Nanobody changes on a helical face of bacteriohemerythrin

An aspartate stood out at this site on bacteriohemerythrin, a charged side chain on a helix beside a glycine and a nonpolar patch. The structures and binding effects described here were all computed, and none was measured.

Target sequence: MDWIAWDDTLDTGHAGMDADHKELAELFNLLRDAVERGAGKAACAQVLDDIIRRAQTHFELEQRLMTQHRYPKAEQHAAEHAMLIGQALDYREGFDMDSATARSALMRFPEVWLAFHILFSDKELAAFLARTRDTPGEQ

Starting nanobody: EVQLVESGGGQVETGGSLRLSCQASGSSFPFQSDAWFRQRPGKEREFVATINLGGTFITYGSSVKGRFTISRDNAKSTVYLQMNSLKPEDTAVYYCYAMDFFEPSWGQGTQVTVSS

This is the structural model for those sequences.
């Protein structure tokens, strides 16, 4: 599977979520650049750790938003977050750069791992948040 | 595509225990995460527990924490849910769920009925 470029089709329309997603994309680019430069395993592992930590913080933001706005799919969305973090931790535990195949997978996994979550789950949440901002009886 | 087969459901008295199993096949992604969800009568499907492939990251829903335990046997491609101290409100259809890479798969569900 080819590397998926981050672009405006992943924007959700929610400024906080979109800012977080762009920070994560910057970390993915740093990882790709480090791998392509032939940076050592420790340096690449550090960027991967930064990606995981930033994703956890971002998911915490989304979980707060879902609670505050009583998002009907909050439990399924939060479970998806937990499952995504679990996948990333498994990848980090078995982290390997000893072959071209392993390095190629490293570049592909992080971007694809998050992009589909954004496309299918975060866009739906952002659309819900936009509607509830307009409806809470205070109008 | 991952195929999931649940087993172990049935009827049990309040305070009793059951162990659910979910056997997976067809996985192509080495970092599959697995979960249990349940649907209580008249309610939306709700999260019960999740476990990563390595067994090192586990999360529980608040209503089951301390009473249910998720575990896995990777040699058998099987995920378990040990349910202890069962209550009538645990009566539900329990669904195994897997995320292979990003592709979700659901089992058909197994009924758990907890009688007073």
């Amino acid at each position: 599977m080819d590397w998926i470029a981050w672009d405006d089709t992943l924007d959700t329309g929610h400024a906080g979520m979109d800012a977080d997603h762009k920070e994560l994309a910057e970390l993915f680019n740093l990882l790709r650049d480090a791998v392509e430069r032939g940076a050592g395993k420790a340096a690449c592992a550090q960027v991967l750790d930064d990606i995981i930590r930033r994703a956890q913080t971002h998911f915490e933001l989304e979980q707060r938003l879902m609670t505050q706005h009583r998002y009907p799919k909050a439990e399924q969305h939060a479970a998806e977050h937990a499952m995504l973090i679990g996948q990333a931790l498994d990848y980090r535990e078995g982290f390997d750069m000893d072959s071209a195949t392993a390095r190629s997978a490293l570049m592909r996994f992080p971007e694809v791992w998050l992009a589909f979550h954004i496309l299918f789950s975060d866009k739906e949440l952002a659309a819900f948040l936009a509607r509830t901002r307009d409806t809470p009886g205070e109008q | 595509e991952v195929q999931l087969v649940e087993s172990g459901g049935g009827q049990v008295e309040t305070g009793g225990s059951l162990r659910l199993s979910c056997q997976a096949s067809g996985s192509s992604f080495p970092f599959q995460s697995d979960a249990w969800f349940r649907q209580r009568p008249g309610k939306e499907r709700e999260f019960v527990a999740t476990i990563n492939l390595g067994g090192t990251f586990i999360t529980y829903g608040s209503s089951v924490k301390g009473r249910f335990t998720i575990s896995r046997d990777n040699a058998k491609s099987t995920v378990y849910l040990q349910m202890n101290s069962l209550k009538p409100e645990d009566t539900a259809v329990y669904y195994c769920y897997a995320m292979d890479f990003f592709e979700p798969s659901w089992g058909q569900g197994t009924q758990v009925t907890v009688s007073s």

Numbering runs sequentially along each chain, without an antibody scheme. That aspartate, target Asp90, initially hydrogen bonded with the side chain of binder Asn52 and the backbone of Leu53 and Gly54, all in CDR2. Binder Ser33, Thr50, Tyr97 and Met99 surrounded target Met83. Each round altered the nanobody and was compared with the reference, meaning the best design up to then.

Round 1. Changing phenylalanine 57 to leucine, threonine 59 to isoleucine and phenylalanine 102 to leucine made predicted affinity much lower. In CDR2, Phe57 had covered target Ala82, Ile85, Gly86 and Leu89, whereas leucine reached only Ile85. Ile59 still just grazed target Ala82. In CDR3, position 102 lost target Phe116, which binder Pro104 picked up. No single change could be blamed.

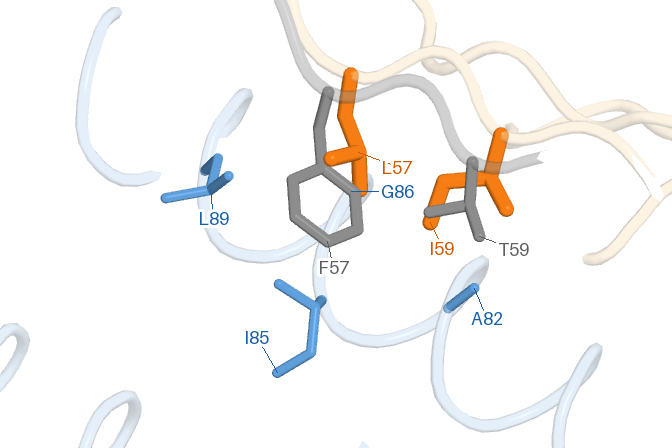
Phenylalanine 57 to leucine and threonine 59 to isoleucine near target Ala82, Ile85, Gly86 and Leu89, with old side chains gray, new ones orange and target residues blue. Only one of the repeated predictions is pictured each time, with dashes for its possible hydrogen bonds; some don't hold up in repeat predictions, and the text doesn't count them.

Round 2. With leucine 53 to phenylalanine, glycine 54 to phenylalanine and phenylalanine 101 to alanine, the design was predicted to bind better. Both CDR2 positions kept their backbone hydrogen bonds to target Asp90, and the new ring at 54 lay against Asp90, Glu93 and Gly94. That added surface may have outweighed the packing that position 101 gave up on target Phe109 and Val112. All three changes entered the reference.

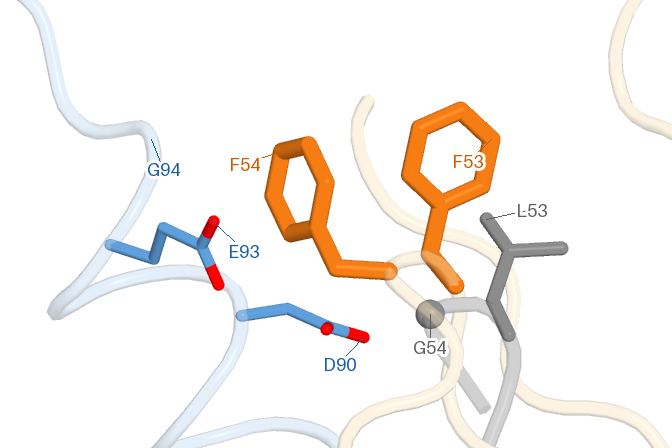
Glycine 54 to phenylalanine and leucine 53 to phenylalanine, with target Asp90, Glu93 and Gly94.

Round 3. Predicted affinity decreased sharply after phenylalanine 57 to arginine and tyrosine 97 to isoleucine. The complex could no longer be modelled reliably. Arginine put a charge where a ring had covered the nonpolar patch around target Ile85, and isoleucine replaced a CDR3 ring resting on target Met83. Either could have been costly.

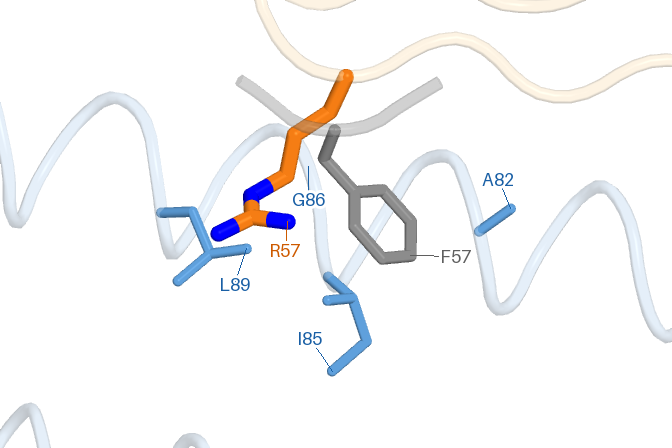
Phenylalanine 57 to arginine, with target Ala82, Ile85, Gly86 and Leu89.

Round 4. Alanine 35 to leucine, threonine 59 to serine and tyrosine 97 to arginine gave a design predicted to bind far worse. Leu35 added contact with target Ala79, but Arg97 left target Met83 and only brushed Glu80. Binder Thr50 also lost Met83, and Ser59 made no lasting contact. Disturbed packing around the methionine was a plausible cause.

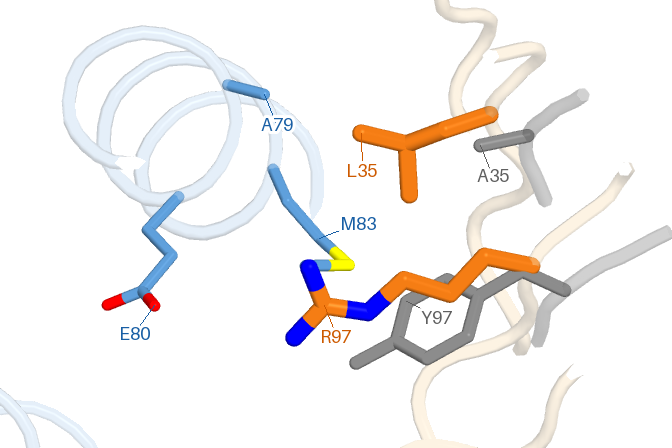
Alanine 35 to leucine and tyrosine 97 to arginine, with target Ala79, Glu80 and Met83.

Round 5. For phenylalanine 29 to isoleucine with asparagine 52 to leucine, predicted affinity was much lower. No dependable binding arrangement emerged. Phe29 in CDR1 had touched target Ala105, while Asn52 had sat against target Gly86 and hydrogen bonded to Asp90. Leucine is close to asparagine in size but cannot supply that bond, which may explain the result.

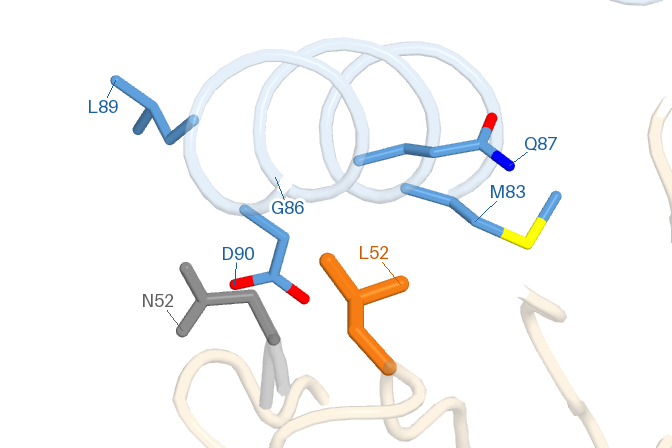
Asparagine 52 to leucine, with target Gly86, Gln87 and Asp90.

Round 6. Phenylalanine 29 to leucine, phenylalanine 54 to valine and methionine 99 to isoleucine together decreased predicted affinity. Leu29 lost target Ala105. Val54 still touched target Asp90 but lacked the backbone bond and the reach to Glu93 and Gly94. Ile99 kept target Met83, added Phe116 and made a backbone bond to Gln87, gains that apparently did not cover the losses.

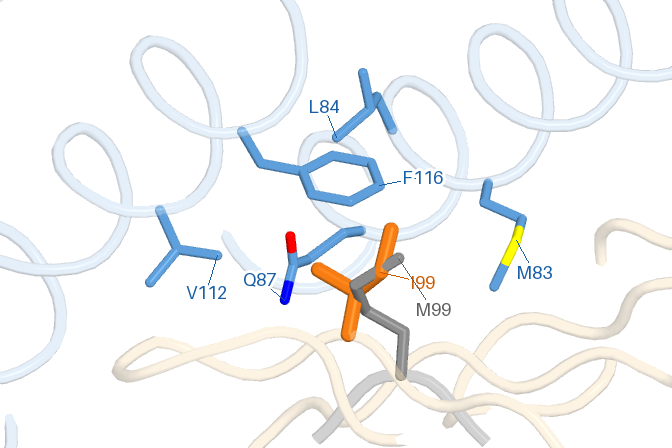
Methionine 99 to isoleucine, with target Met83, Gln87 and Phe116.

Round 7. The combination of threonine 50 to glutamine, phenylalanine 53 to leucine and tyrosine 97 to phenylalanine was predicted to bind worse. Gln50 and Phe97 both still met target Met83, Gln50 added Ala82, and Leu53 kept the backbone bond to Asp90. Framework Phe47 lost target Glu75, but such small differences did not clearly explain the decline.

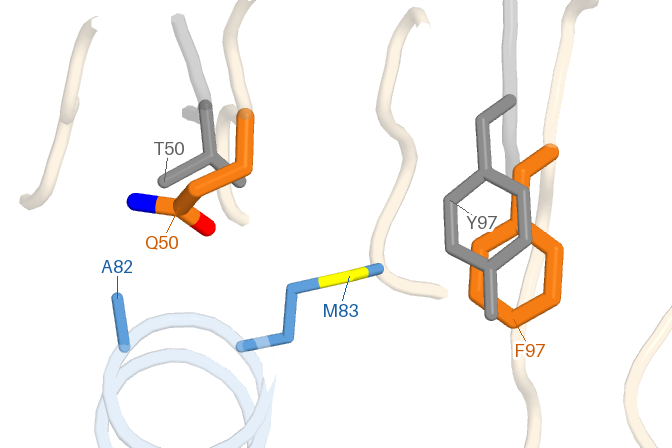
Threonine 50 to glutamine and tyrosine 97 to phenylalanine, with target Ala82 and Met83.

Round 8. Proline 30 to isoleucine and phenylalanine 57 to tyrosine left predicted affinity about the same. Ile30 touched target Ala105 as proline had, and Tyr57 covered the same patch from Ala82 to Leu89. The extra hydroxyl seemed to be accommodated without benefit, and neither change was kept.

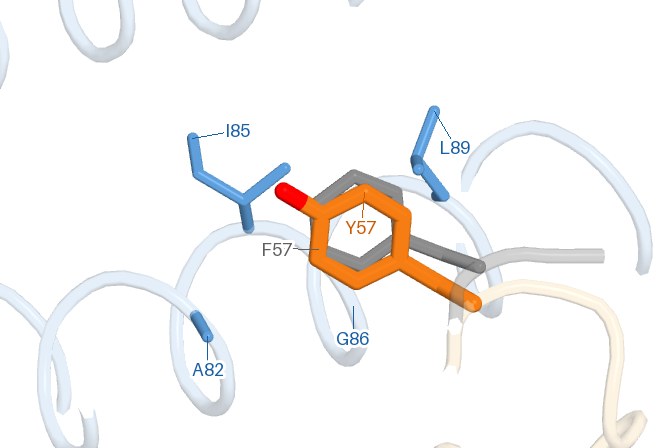
Phenylalanine 57 to tyrosine, with target Ala82, Ile85, Gly86 and Leu89.

Round 9. After proline 30 to tryptophan, phenylalanine 31 to asparagine and tyrosine 97 to leucine, predicted affinity was lower. Trp30 left target Ala105 for Asp90, Tyr91, Gly94 and Ala102, largely taking over the surface Phe31 had covered, while Asn31 held only Tyr91. Leu97 stayed on target Met83. The large new ring thus appeared mostly to replace existing contact.

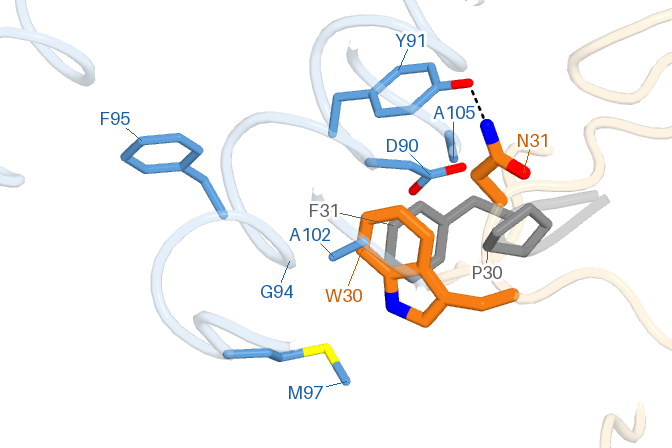
Proline 30 to tryptophan and phenylalanine 31 to asparagine, with target Asp90, Tyr91, Gly94, Ala102 and Ala105.

Round 10. Asparagine 52 to alanine plus tyrosine 97 to asparagine decreased predicted affinity steeply. The nanobody's placement became uncertain. Alanine could not hydrogen bond to target Asp90 through its side chain, and asparagine offered target Met83 much less nonpolar surface than tyrosine. Two central contacts were probably weakened at once.

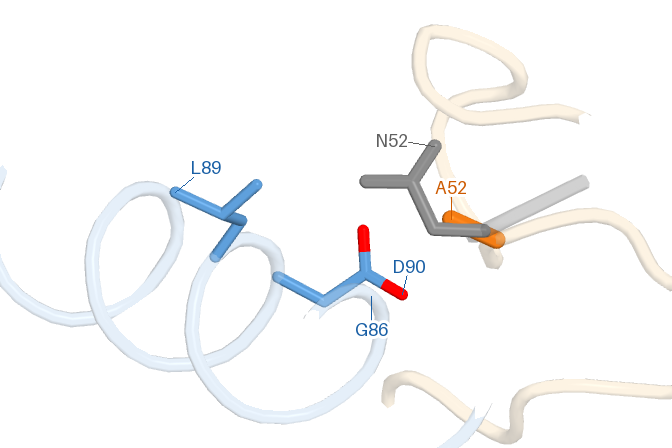
Asparagine 52 to alanine, with target Gly86, Leu89 and Asp90.

Round 11. Changing phenylalanine 29 to tyrosine and serine 33 to valine increased predicted affinity. Tyr29 kept target Ala105 and added Thr101. Ser33 had only skimmed the helix, whereas Val33 packed against target Met83 and Gln87, plausibly filling a gap in CDR1's fit. An unfavorable approach of binder Glu46 to target Glu75 also disappeared. Both changes were carried forward.

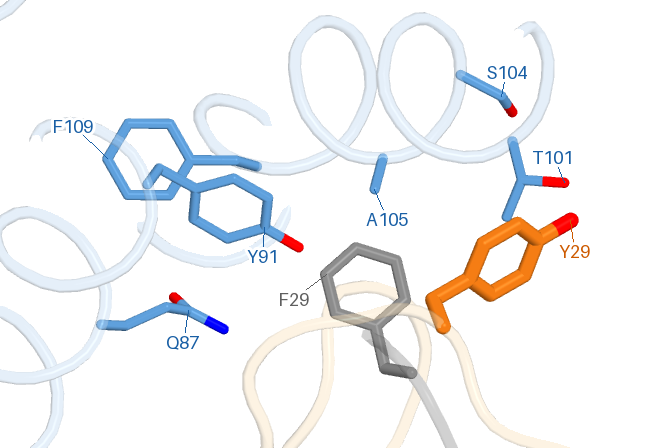
Phenylalanine 29 to tyrosine, with target Thr101, Ser104 and Ala105.

Round 12. Predicted affinity was essentially unchanged by phenylalanine 53 to tyrosine and methionine 99 to glutamine. Tyr53 preserved the packing and backbone bond at target Asp90. Met99 had contacted target Met83, Leu84 and Gln87, while glutamine merely grazed Gln87, suggesting that the methionine's wider reach was dispensable. The reference stayed as it was.

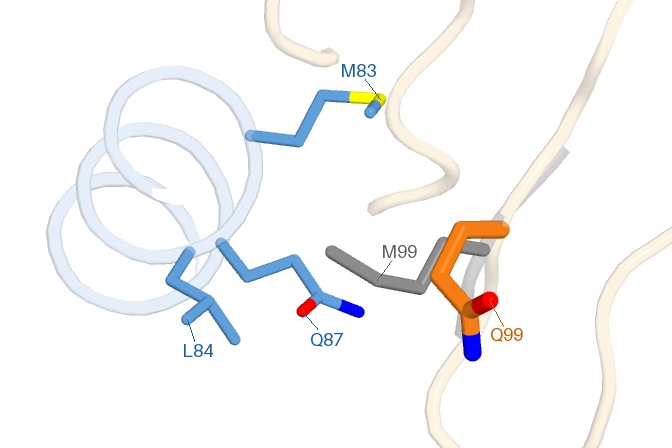
Methionine 99 to glutamine, with target Met83, Leu84 and Gln87.

Round 13. With tyrosine 29 to serine, phenylalanine 57 to tyrosine and proline 104 to alanine, the design was predicted to bind about as well. Ser29 gave up target Thr101 and Ala105, Tyr57 matched the old ring's contacts, and position 104 had no lasting contact in either form. A ring at 29 therefore looked optional. None of these was retained.

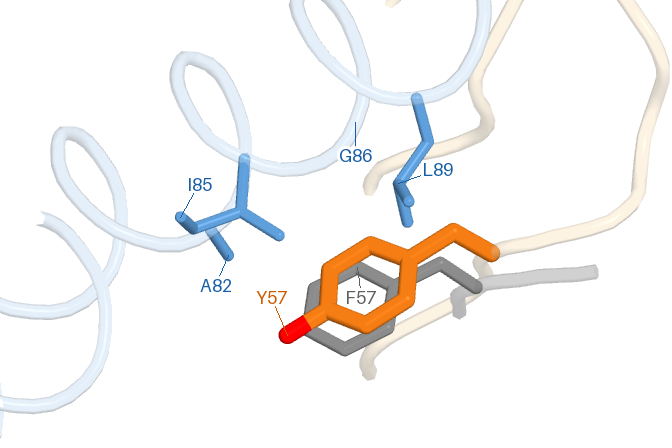
Phenylalanine 57 to tyrosine, with target Ala82, Ile85, Gly86 and Leu89.

Round 14. For phenylalanine 57 to leucine and methionine 99 to leucine, predicted affinity was higher. Leu57 held target Ile85 and Leu89 but released Ala82 and Gly86, and Leu99 kept only target Gln87. Leucine suits those aliphatic neighbors at 57, though the shrinking contacts did not explain the gain. The same change had appeared in round 1, so its partners or the surrounding sequence presumably mattered. This became the reference.

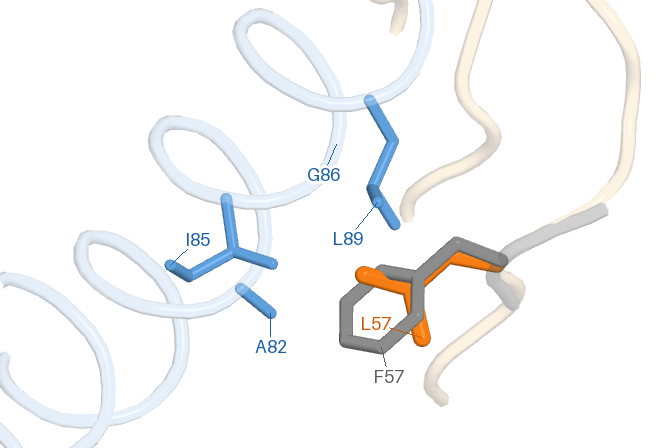
Phenylalanine 57 to leucine, with target Ala82, Ile85, Gly86 and Leu89.

Round 15. Valine 33 to serine, leucine 99 to phenylalanine and alanine 101 to phenylalanine produced a design predicted to bind worse. Ser33 lost the packing on target Met83 and Gln87, while Phe99 stayed on Gln87. Phe101 added target Tyr91 and Val112 to Ala105 and Phe109, but binder Tyr29, Phe53 and Phe54 each lost a contact. Extra bulk in CDR3 may have shifted the other loops.

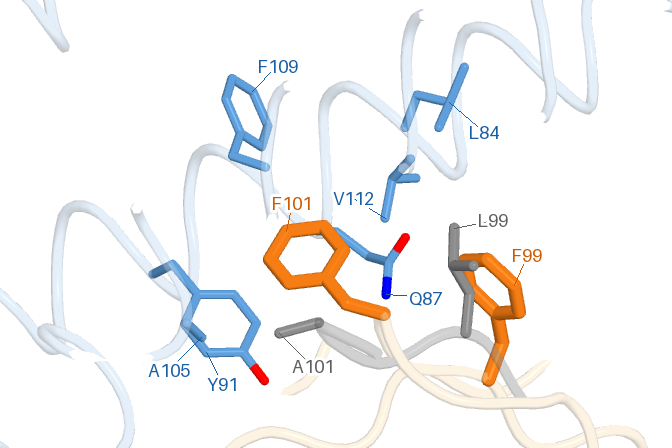
Alanine 101 to phenylalanine and leucine 99 to phenylalanine, with target Gln87, Tyr91, Ala105, Phe109 and Val112.

Round 16. Phenylalanine 31 to leucine and phenylalanine 102 to leucine made no appreciable difference to predicted affinity. Leu31 kept target Asp90 and Tyr91 without Gly94, and Leu102 kept target Arg108 without Ala105. Smaller hydrophobic side chains seemed adequate at both positions, but the reference retained its rings.

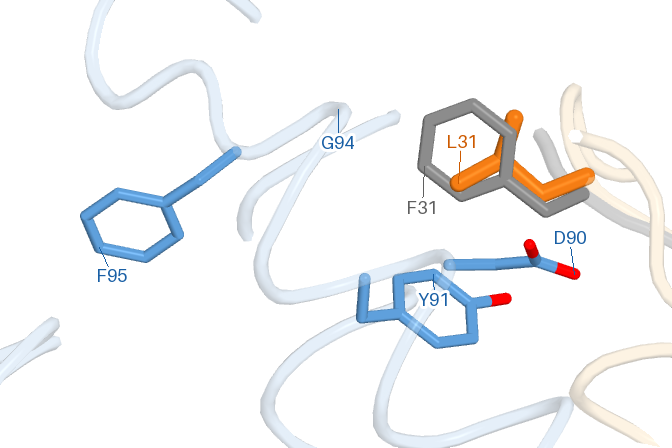
Phenylalanine 31 to leucine, with target Asp90, Tyr91 and Gly94.

Round 17. Predicted affinity decreased with valine 33 to threonine and phenylalanine 54 to lysine. Thr33 held target Met83 but lost Gln87. Lys54 kept the backbone bond and packing at target Asp90, yet lost Glu93 and Gly94 and showed no salt bridge. A positive charge near these acidic residues seemed a poor substitute for a flat ring, although threonine may have shared the blame.

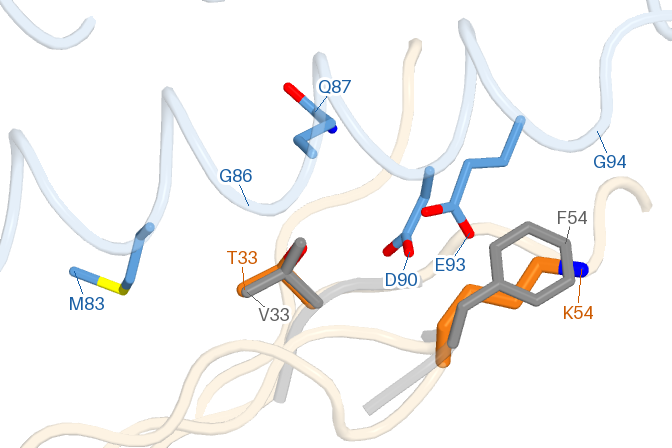
Phenylalanine 54 to lysine and valine 33 to threonine, with target Met83, Gln87, Asp90, Glu93 and Gly94.

Round 18. Tyrosine 29 to leucine with asparagine 52 to leucine was predicted to bind much worse. The modelled complex lost any reliable orientation. Tyr29 had rested on target Ala102 and Ala105, and Asn52 had hydrogen bonded to both Asp90 and the Gly86 backbone. Since leucine at 29 had still allowed a defined complex in round 6, losing the asparagine was the likelier cause.

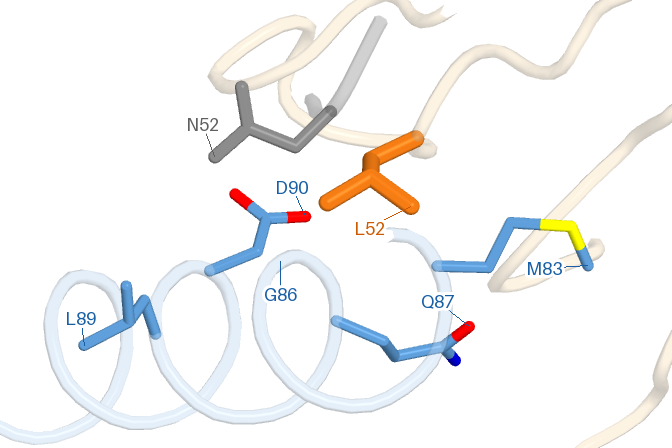
Asparagine 52 to leucine, with target Gly86, Gln87 and Asp90.

The best design overall came from round 14 and carried the changes of rounds 2, 11 and 14. Its predicted affinity was far higher than that of the starting nanobody, and its interface was modelled with confidence.

Final nanobody: EVQLVESGGGQVETGGSLRLSCQASGSSYPFQVDAWFRQRPGKEREFVATINFFGTLITYGSSVKGRFTISRDNAKSTVYLQMNSLKPEDTAVYYCYALDAFEPSWGQGTQVTVSS

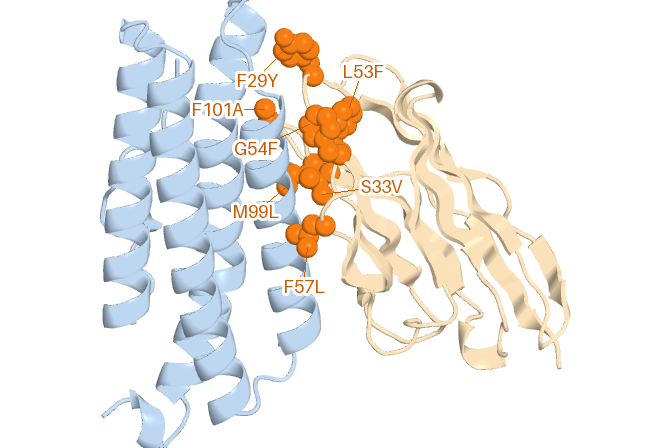
The whole final complex, with the target pale blue, the binder pale orange and side chains that differ from the start as orange spheres.

Above all, the predictions favored a CDR2 that hydrogen bonded to target Asp90 through Asn52 and the backbone of positions 53 and 54. They also favored a ring at binder 54 over target Glu93 and Gly94, and Val33, Thr50 and Tyr97 around target Met83. Leucine or an aromatic residue suited binder 57 against target Ile85 and Leu89, and binder 31 against Asp90 and Tyr91. In CDR3, leucine at 99 and a small alanine at 101 were favored, while position 29 was forgiving.

Every round changed several residues, so these assignments remained inferences. On that footing, the predictions argued against replacing Asn52 or Tyr97, putting a positive charge at binder 54 or 57, returning to a polar side chain at 33, or enlarging 99 and 101 together just to add contact.